# Shaping a nanobody against a ribbon-helix-helix protein

A phenylalanine was the only aromatic residue in the largely helical site studied here, on a ribbon-helix-helix domain-containing protein from Alphaproteobacteria. The binder was a nanobody. Every structure and binding effect described was computed, not measured.

Target sequence: MAEVRAEGAPTIALDPGDQRLEKHSVTLFQHRTSLSLEPPFWAALRRLAAARGQSLNALIAEIDAARSGNLSSALRVWVLQQISAGR

Starting nanobody: QVQLQESGGGLVQPGGSLRLSCAASGLTSSLYFMSWYRQAPGKERELVATTLSGGGLEQYADSVKGRFTISRDNAKNTVSLQMNSLKPEDTAVYYCNLILWRAGRFYNYWGQGTQVTVSS

The two are predicted to dock like this:
Amino acid sequence: MAEVRAEGAPTIALDPGDQRLEKHSVTLFQHRTSLSLEPPFWAALRRLAAARGQSLNALIAEIDAARSGNLSSALRVWVLQQISAGR
Amino acid sequence: QVQLQESGGGLVQPGGSLRLSCAASGLTSSLYFMSWYRQAPGKERELVATTLSGGGLEQYADSVKGRFTISRDNAKNTVSLQMNSLKPEDTAVYYCNLILWRAGRFYNYWGQGTQVTVSS
């Protein structure tokens, strides 16, 4: 979709790249793990890790240790919770 | 301008059911996530359920799994929370949250809240 309409707003073209999954490999306690997230989540994870004084890998490992579902879903939910809290 | 309108709260006996609804207006076709949070007196606001606009993500707090169901009507930009088998511990103000990704930024919108009271 190159162009989309919203109620009461000007028509804005959707950026197709924002919806495409990007695959990254990370190492968690010496195990390589493949993760696929949409680019906004990768951007948010990098920003939030930097704001916390952590490497991206360290932040992902922390979330992995605390998760109750698959890692990609836990990362998405964690990011959404940070954004909802104003971070 | 994005606006959220919540409805469906009320007083119900333990074991009862309620259905909350949140209608979003002013949305673009950007990537967005709609969620329900709740806040009980003296407690921090907590995530109850979330869903992704493109589908595939539905996540629930452990305390509500199996009892609550989030659903979405994309044609109406409406998300609903079906709450079954309600317990006194579910008593809280429930908030609709919308997070929008647009032009390289996240935008965060909250509804006004709707009270759910579960009492004998």

Numbering runs sequentially along each chain, not by an antibody scheme. All substitutions were in the nanobody, and each mutant was compared with the parent sequence, the best design up to that point.

## 1. Phe106 to Tyr

Phe106, in CDR3, lay against target Pro40, Ala44 and Ile83. With Tyr there, the nanobody was predicted to bind much more weakly. No reliable pose emerged; the added hydroxyl may have been hard to accommodate among these nonpolar side chains.

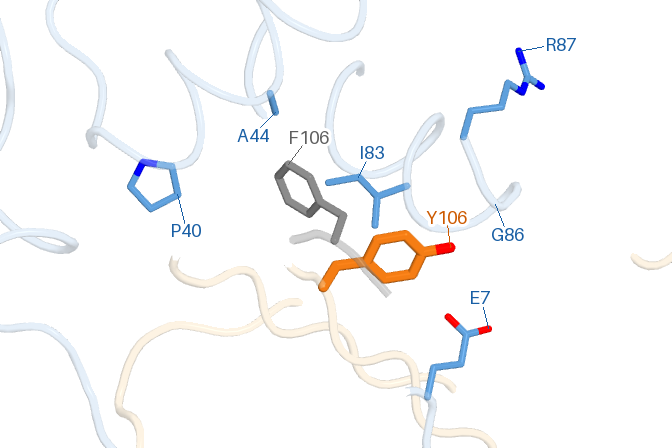
Phe106 to Tyr near target Pro40, Ala44 and Ile83, with the old side chain gray, the new one orange and target residues blue. In every panel, a dashed line is a polar contact in that particular model; the description keeps to bonds found in a majority of the models.

## 2. Leu57 to Gln and Asn97 to Met

Leu57 in CDR2 contacted target Ser73 and Arg76, while Asn97 in CDR3 only grazed target Ser84. Predicted binding was far weaker for the double mutant. Its placement was uncertain, and neither substitution could be singled out as the cause.

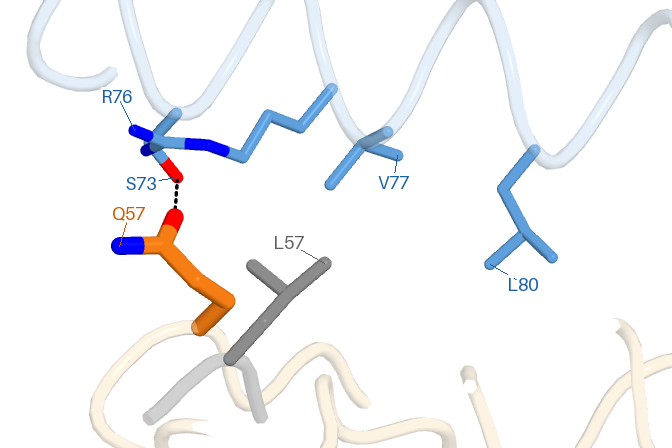
Leu57 to Gln beside target Ser73, Arg76 and Val77.

## 3. Phe33 to Glu

The ring of Phe33, in CDR1, rested on target Phe41 and Leu80. The Glu mutant was predicted to bind far more weakly and could not be placed with confidence. Burying a carboxylate costs water interactions that this hydrophobic surface probably could not repay.

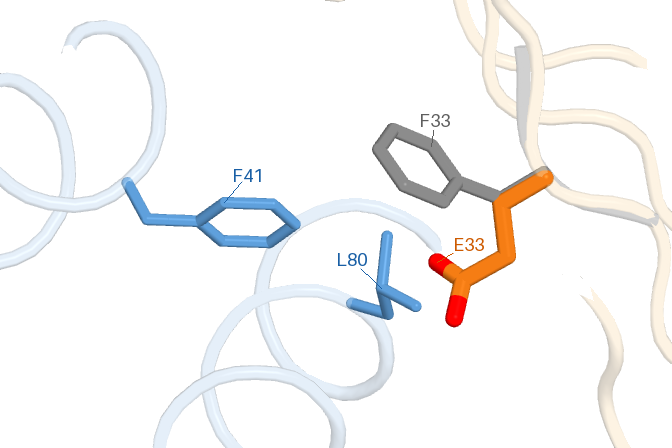
Phe33 to Glu, overlaid on the parent's pose, with target Phe41 and Leu80.

## 4. Gly54 to Ser

Gly54 in CDR2 had no consistent contact with the target. The Ser mutant was predicted to bind more tightly and became the parent sequence.

Ser54 hydrogen-bonded to target Glu38, and the pose shifted. The nanobody's Ser30 gained a hydrogen bond to target Gln19, Phe33 reached target Arg76, and Leu47 reached target Leu80, while Arg102 left target Ile12. The gain may have reflected both the new hydroxyl and this reseating.

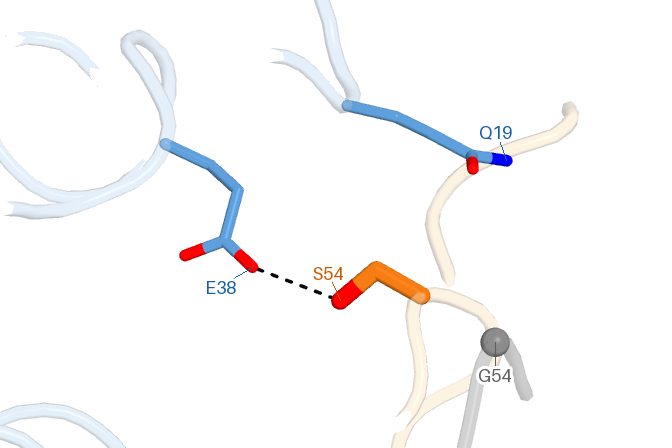
Gly54 to Ser with target Gln19 and Glu38.

## 5. Phe33 to Pro and Leu57 to Val

Phe33 now touched target Phe41, Arg76 and Leu80, and Leu57 touched target Ser73, Arg76 and Val77. Together, the substitutions made predicted binding much weaker, leaving no dependable pose. Losing the aromatic ring or constraining the backbone with proline could explain this, although Val57 may have contributed.

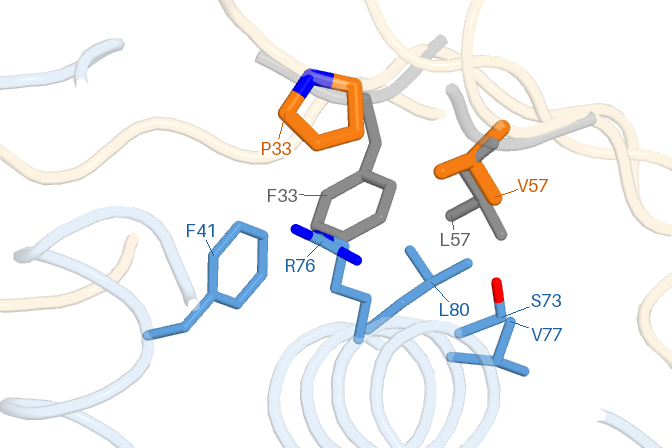
Phe33 to Pro and Leu57 to Val, overlaid on the parent's pose, near target Phe41, Arg76, Val77 and Leu80.

## 6. Ile99 to Val

Ile99 in CDR3 sat against target Leu80, Ile83 and Ser84. With Val, the nanobody was predicted to bind more tightly, and the substitution was carried forward. Val99 kept all three partners, so the contacts offered no explanation. A side chain one carbon smaller may simply have fitted more comfortably.

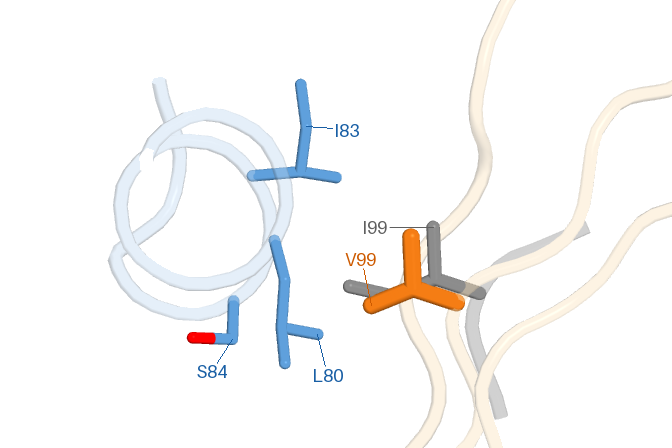
Ile99 to Val against target Leu80, Ile83 and Ser84.

## 7. Arg105 to Gln

Arg105 in CDR3 made no lasting target contact. Gln left predicted binding essentially unchanged, and the parent sequence was retained. The new residue also stayed clear of the target, suggesting that the positive charge mattered little.

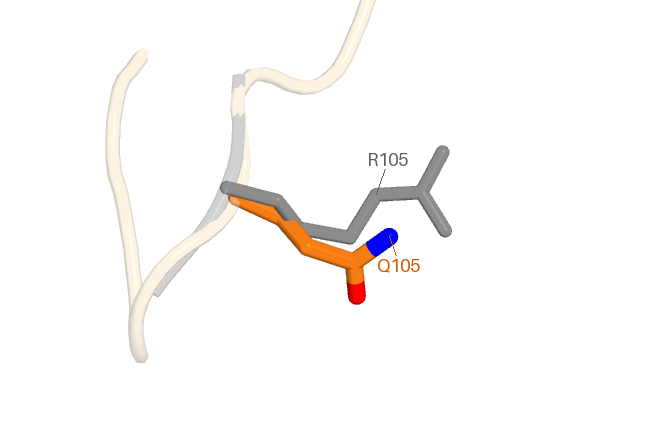
Arg105 to Gln, with the parent overlaid on the new pose and no target residue close enough to draw.

## 8. Leu31 to Thr

Leu31 in CDR1 leaned on target Glu38 and Pro40. The Thr mutant was predicted to bind much more weakly.

In a shifted pose, Thr31 hydrogen-bonded to target Gln19 and Asn97 to target Ser84. However, the nanobody's Leu47 lost target Leu80, Leu52 lost target Phe41, and Ser54 lost its bond to target Glu38. The new hydrogen bonds apparently could not make up for the seating that leucine had supported.

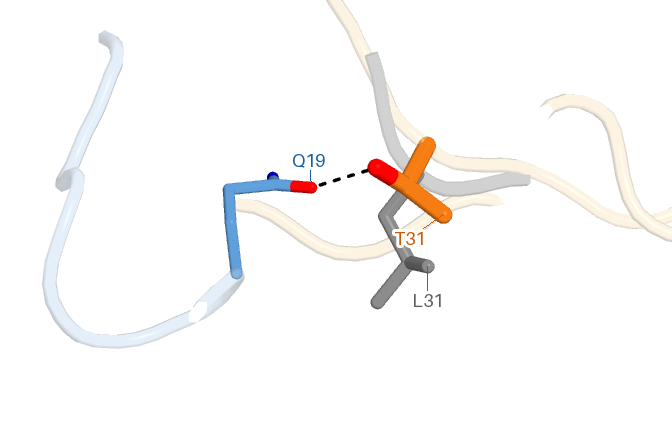
Leu31 to Thr near target Gln19, with the parent overlaid on the new pose.

## 9. Leu100 to Tyr and Phe106 to Trp

Within CDR3, Leu100 had no regular target partner, whereas Phe106 touched target Pro40, Phe41, Ala44 and Ile83. This mutant was predicted to bind more tightly, and both substitutions entered the parent sequence.

Tyr100 remained off the target. Trp106 contacted target Pro40, Phe41 and Ile83 and hydrogen-bonded to the Pro40 backbone, while framework Trp110 recovered a bond to the target's Ser84 backbone that the starting design had made. Tryptophan offers a broad nonpolar face and a donor on the side of its ring, perhaps better placed than tyrosine's terminal hydroxyl. Still, an indirect contribution from Tyr100 could not be excluded.

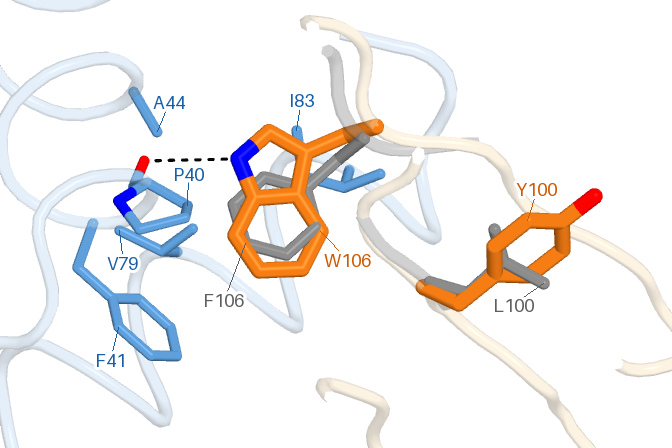
Phe106 to Trp and Leu100 to Tyr, with target Pro40, Phe41, Ala44 and Ile83.

## 10. Gln59 to Ser

Gln59 in CDR2 rested against target Val77. Predicted binding with Ser was about the same, so Gln stayed. The shorter side chain only brushed target Val77, implying that this contact contributed little.

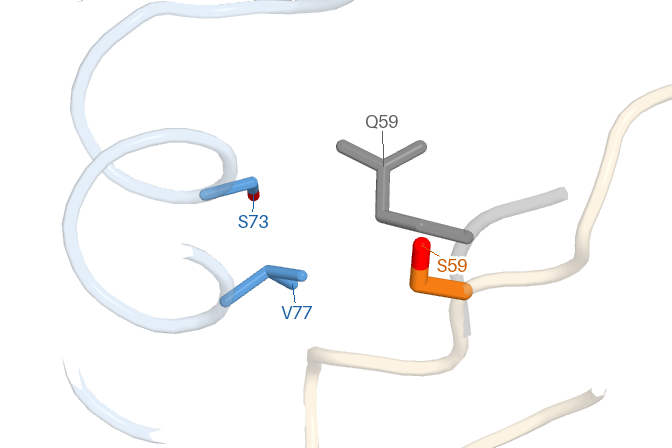
Gln59 to Ser near target Ser73 and Val77.

## 11. Phe33 to Asp

Phe33 still covered target Phe41, Arg76 and Leu80. Asp at this position was predicted to weaken binding greatly, and no credible pose was found. As with Glu, an acid seemed a poor replacement for the ring, even with the target's positive Arg76 nearby.

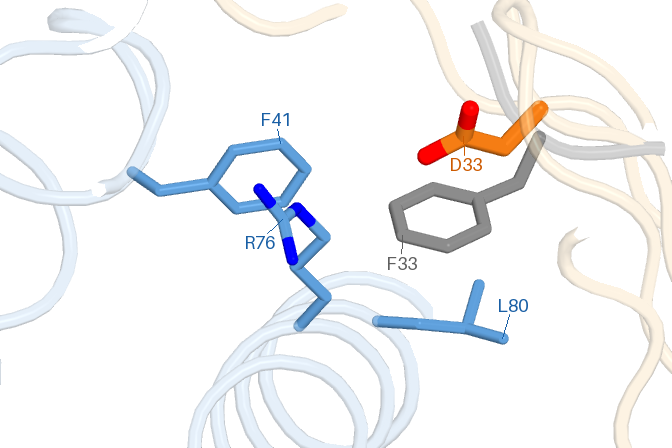
Phe33 to Asp, overlaid on the parent's pose, with target Phe41, Arg76 and Leu80.

## 12. Thr50 to Ile

Thr50 in CDR2 touched target Leu80. The Ile mutant was predicted to bind more weakly. Ile50 kept that contact and Asn97 gained a hydrogen bond to target Ser84, but Gln59 parted from target Val77 and Val99 from target Ser84. The extra bulk may have wedged neighboring residues away from the helix.

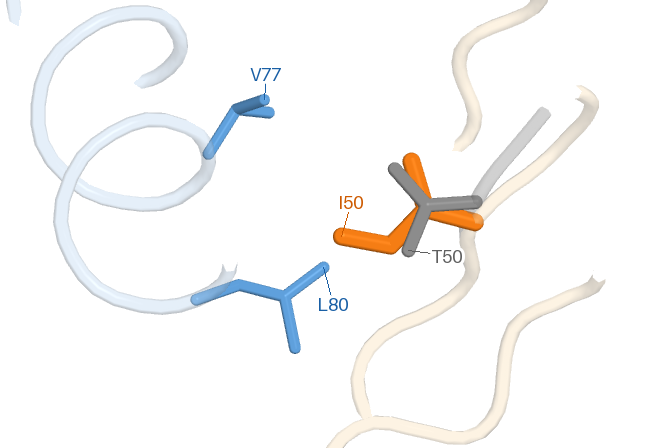
Thr50 to Ile beside target Val77 and Leu80.

## 13. Leu57 to Ser

Leu57 lay across target Ser73, Arg76 and Val77. The Ser mutant was predicted to bind about as tightly as the parent sequence and was not adopted. Ser57 kept the first two contacts, and the backbone of the nanobody's Gly56 hydrogen-bonded to target Ser73, possibly offsetting the loss of Val77. Leucine itself was therefore dispensable, which left the result of mutant 2 unexplained.

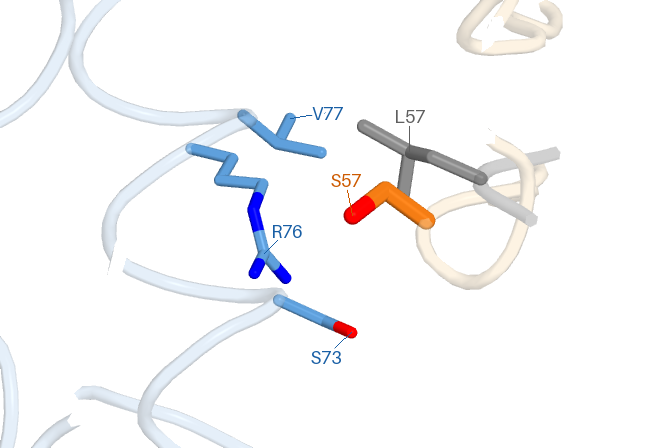
Leu57 to Ser with target Ser73, Arg76 and Val77.

## 14. Ser30 to Thr and Ser54 to Arg

Ser30 in CDR1 hydrogen-bonded to target Gln19, and Ser54 to target Glu38. Replacing both made no appreciable difference to predicted binding, and the serines were kept. Thr30 scarcely reached target Gln19, but Arg54 lay against that residue and hydrogen-bonded to its side chain and backbone. One polar arrangement seemed to stand in for another.

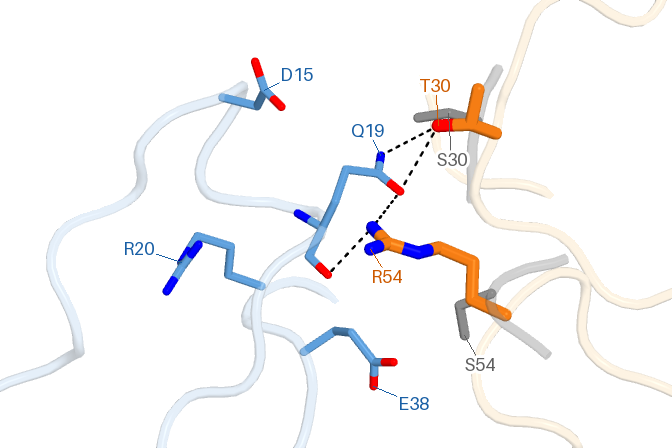
Ser54 to Arg and Ser30 to Thr near target Gln19 and Glu38.

## 15. Trp106 to Met

Trp106 contacted target Pro40, Phe41 and Ile83 and bonded to the Pro40 backbone. With Met, binding was predicted to be far weaker, and the pose was unresolved. Since Phe had served without that hydrogen bond, the loss of a rigid aromatic face was the likelier cause.

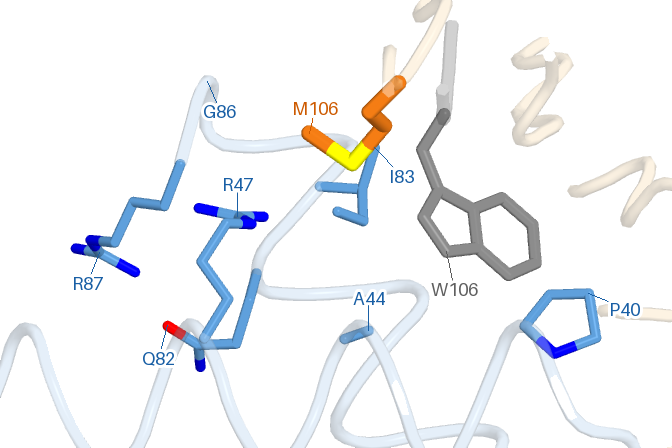
Trp106 to Met, overlaid on the parent's pose, near target Pro40, Ala44 and Ile83.

## 16. Tyr107 to Ser

Tyr107 in CDR3 made only glancing contact with target Ile83. Predicted binding held steady with Ser, and the parent sequence stood. Ser107 grazed the same residue, so the ring appeared to add little.

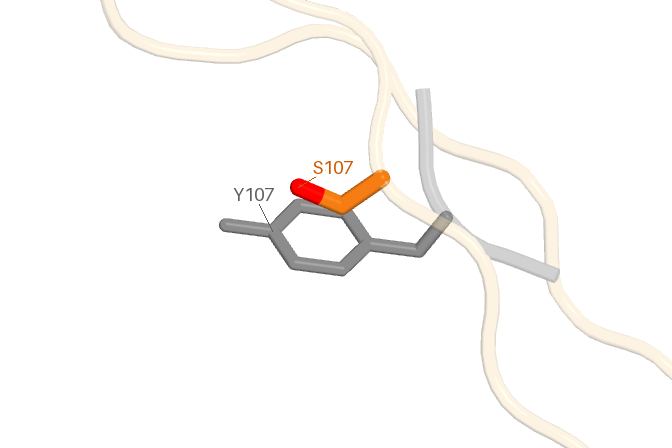
Tyr107 to Ser, with no target residue close enough to draw.

## 17. Tyr107 to Pro and Asn108 to Ser

Tyr107 skimmed target Ile83, while Asn108, also in CDR3, lay against target Ile83 and Ser84 and hydrogen-bonded to both backbones. The double mutant was predicted to bind more weakly. Pro107 had no stable contact, and Ser108 touched only target Ile83, without either bond. Serine was probably too short to replace the amide, though proline may also have distorted the loop.

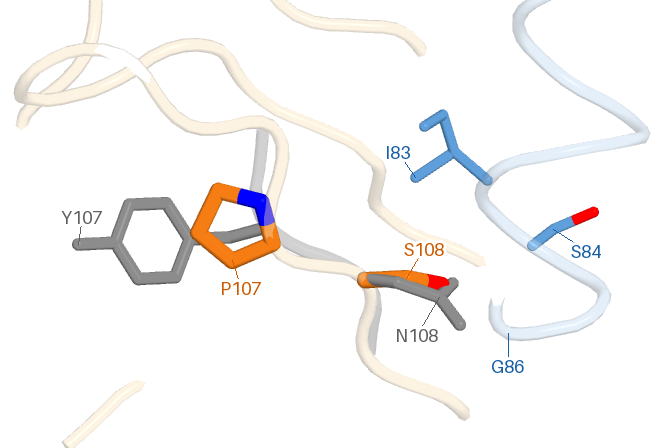
Asn108 to Ser and Tyr107 to Pro beside target Ile83, Ser84 and Gly86.

## 18. Asn97 to Leu and Asn108 to Leu

Asn97 lightly touched target Leu80 and Ser84, and Asn108 bonded to the backbone of target Ile83 and Ser84. Weaker binding was predicted for the pair of leucines.

Leu97 remained marginal, and Leu108 contacted target Ser84 without hydrogen bonding. Val99 lost target Ser84, while Trp106 and Trp110 lost their bonds to the target backbone. Removing the amide at 108 plausibly loosened this region, but that substitution was never tested alone.

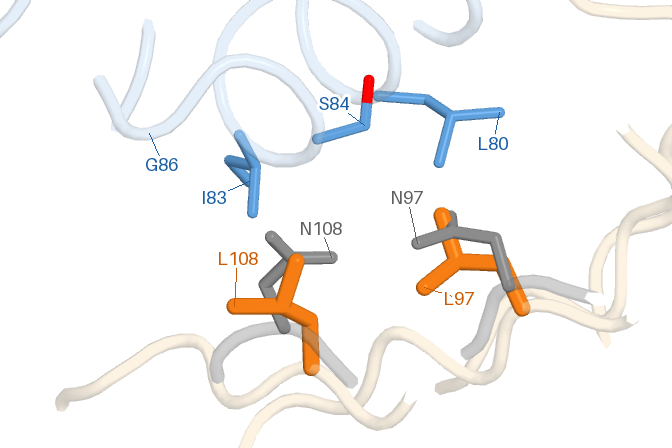
Asn108 to Leu and Asn97 to Leu with target Leu80, Ile83 and Ser84.

## The resulting design

The best design was mutant 9, carrying Gly54 to Ser, Ile99 to Val, Leu100 to Tyr and Phe106 to Trp. It was predicted to bind much more tightly than the starting nanobody, with a confidently modeled interface.

Final sequence: QVQLQESGGGLVQPGGSLRLSCAASGLTSSLYFMSWYRQAPGKERELVATTLSSGGLEQYADSVKGRFTISRDNAKNTVSLQMNSLKPEDTAVYYCNLVYWRAGRWYNYWGQGTQVTVSS

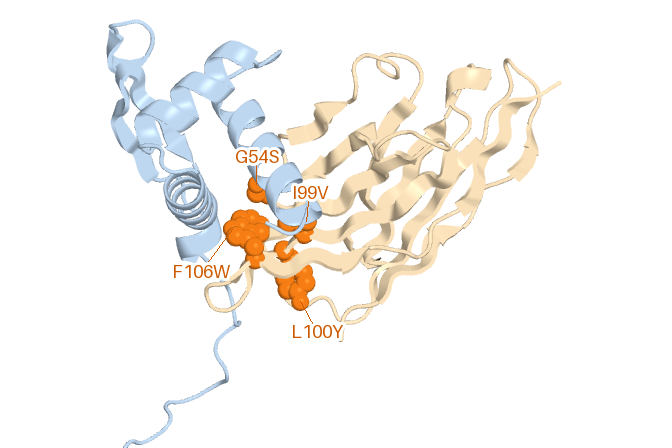
The whole final complex, with the target pale blue, the nanobody pale orange and side chains that differ from the start as orange spheres.

## What the target wanted

The predictions favored hydrophobic cover over target Pro40, Phe41, Leu80 and Ile83. On the nanobody, that meant Phe33, Leu31 and a large aromatic at 106, preferably Trp as tested alongside Tyr100. Near target Leu80, modest size did better: Val at 99 and Thr at 50 were each preferred to Ile.

Around this core, the predictions favored polar partners: Ser54 for target Glu38, Ser30 for target Gln19, and Asn108 for the backbone of target Ile83 and Ser84. The nanobody's Trp101 bonded to target Asp18, and its Tyr37 and Trp110 to target Ser84, though these three were never varied. Nanobody positions 57, 59 and 107 each accepted Ser, and 105 accepted Gln.

The predictions argued against acids at 33, Thr at 31, and Tyr or Met at 106. Less certainly, because the substitutions came in pairs, they also disfavored Pro at 33 and the loss of the amide at 108.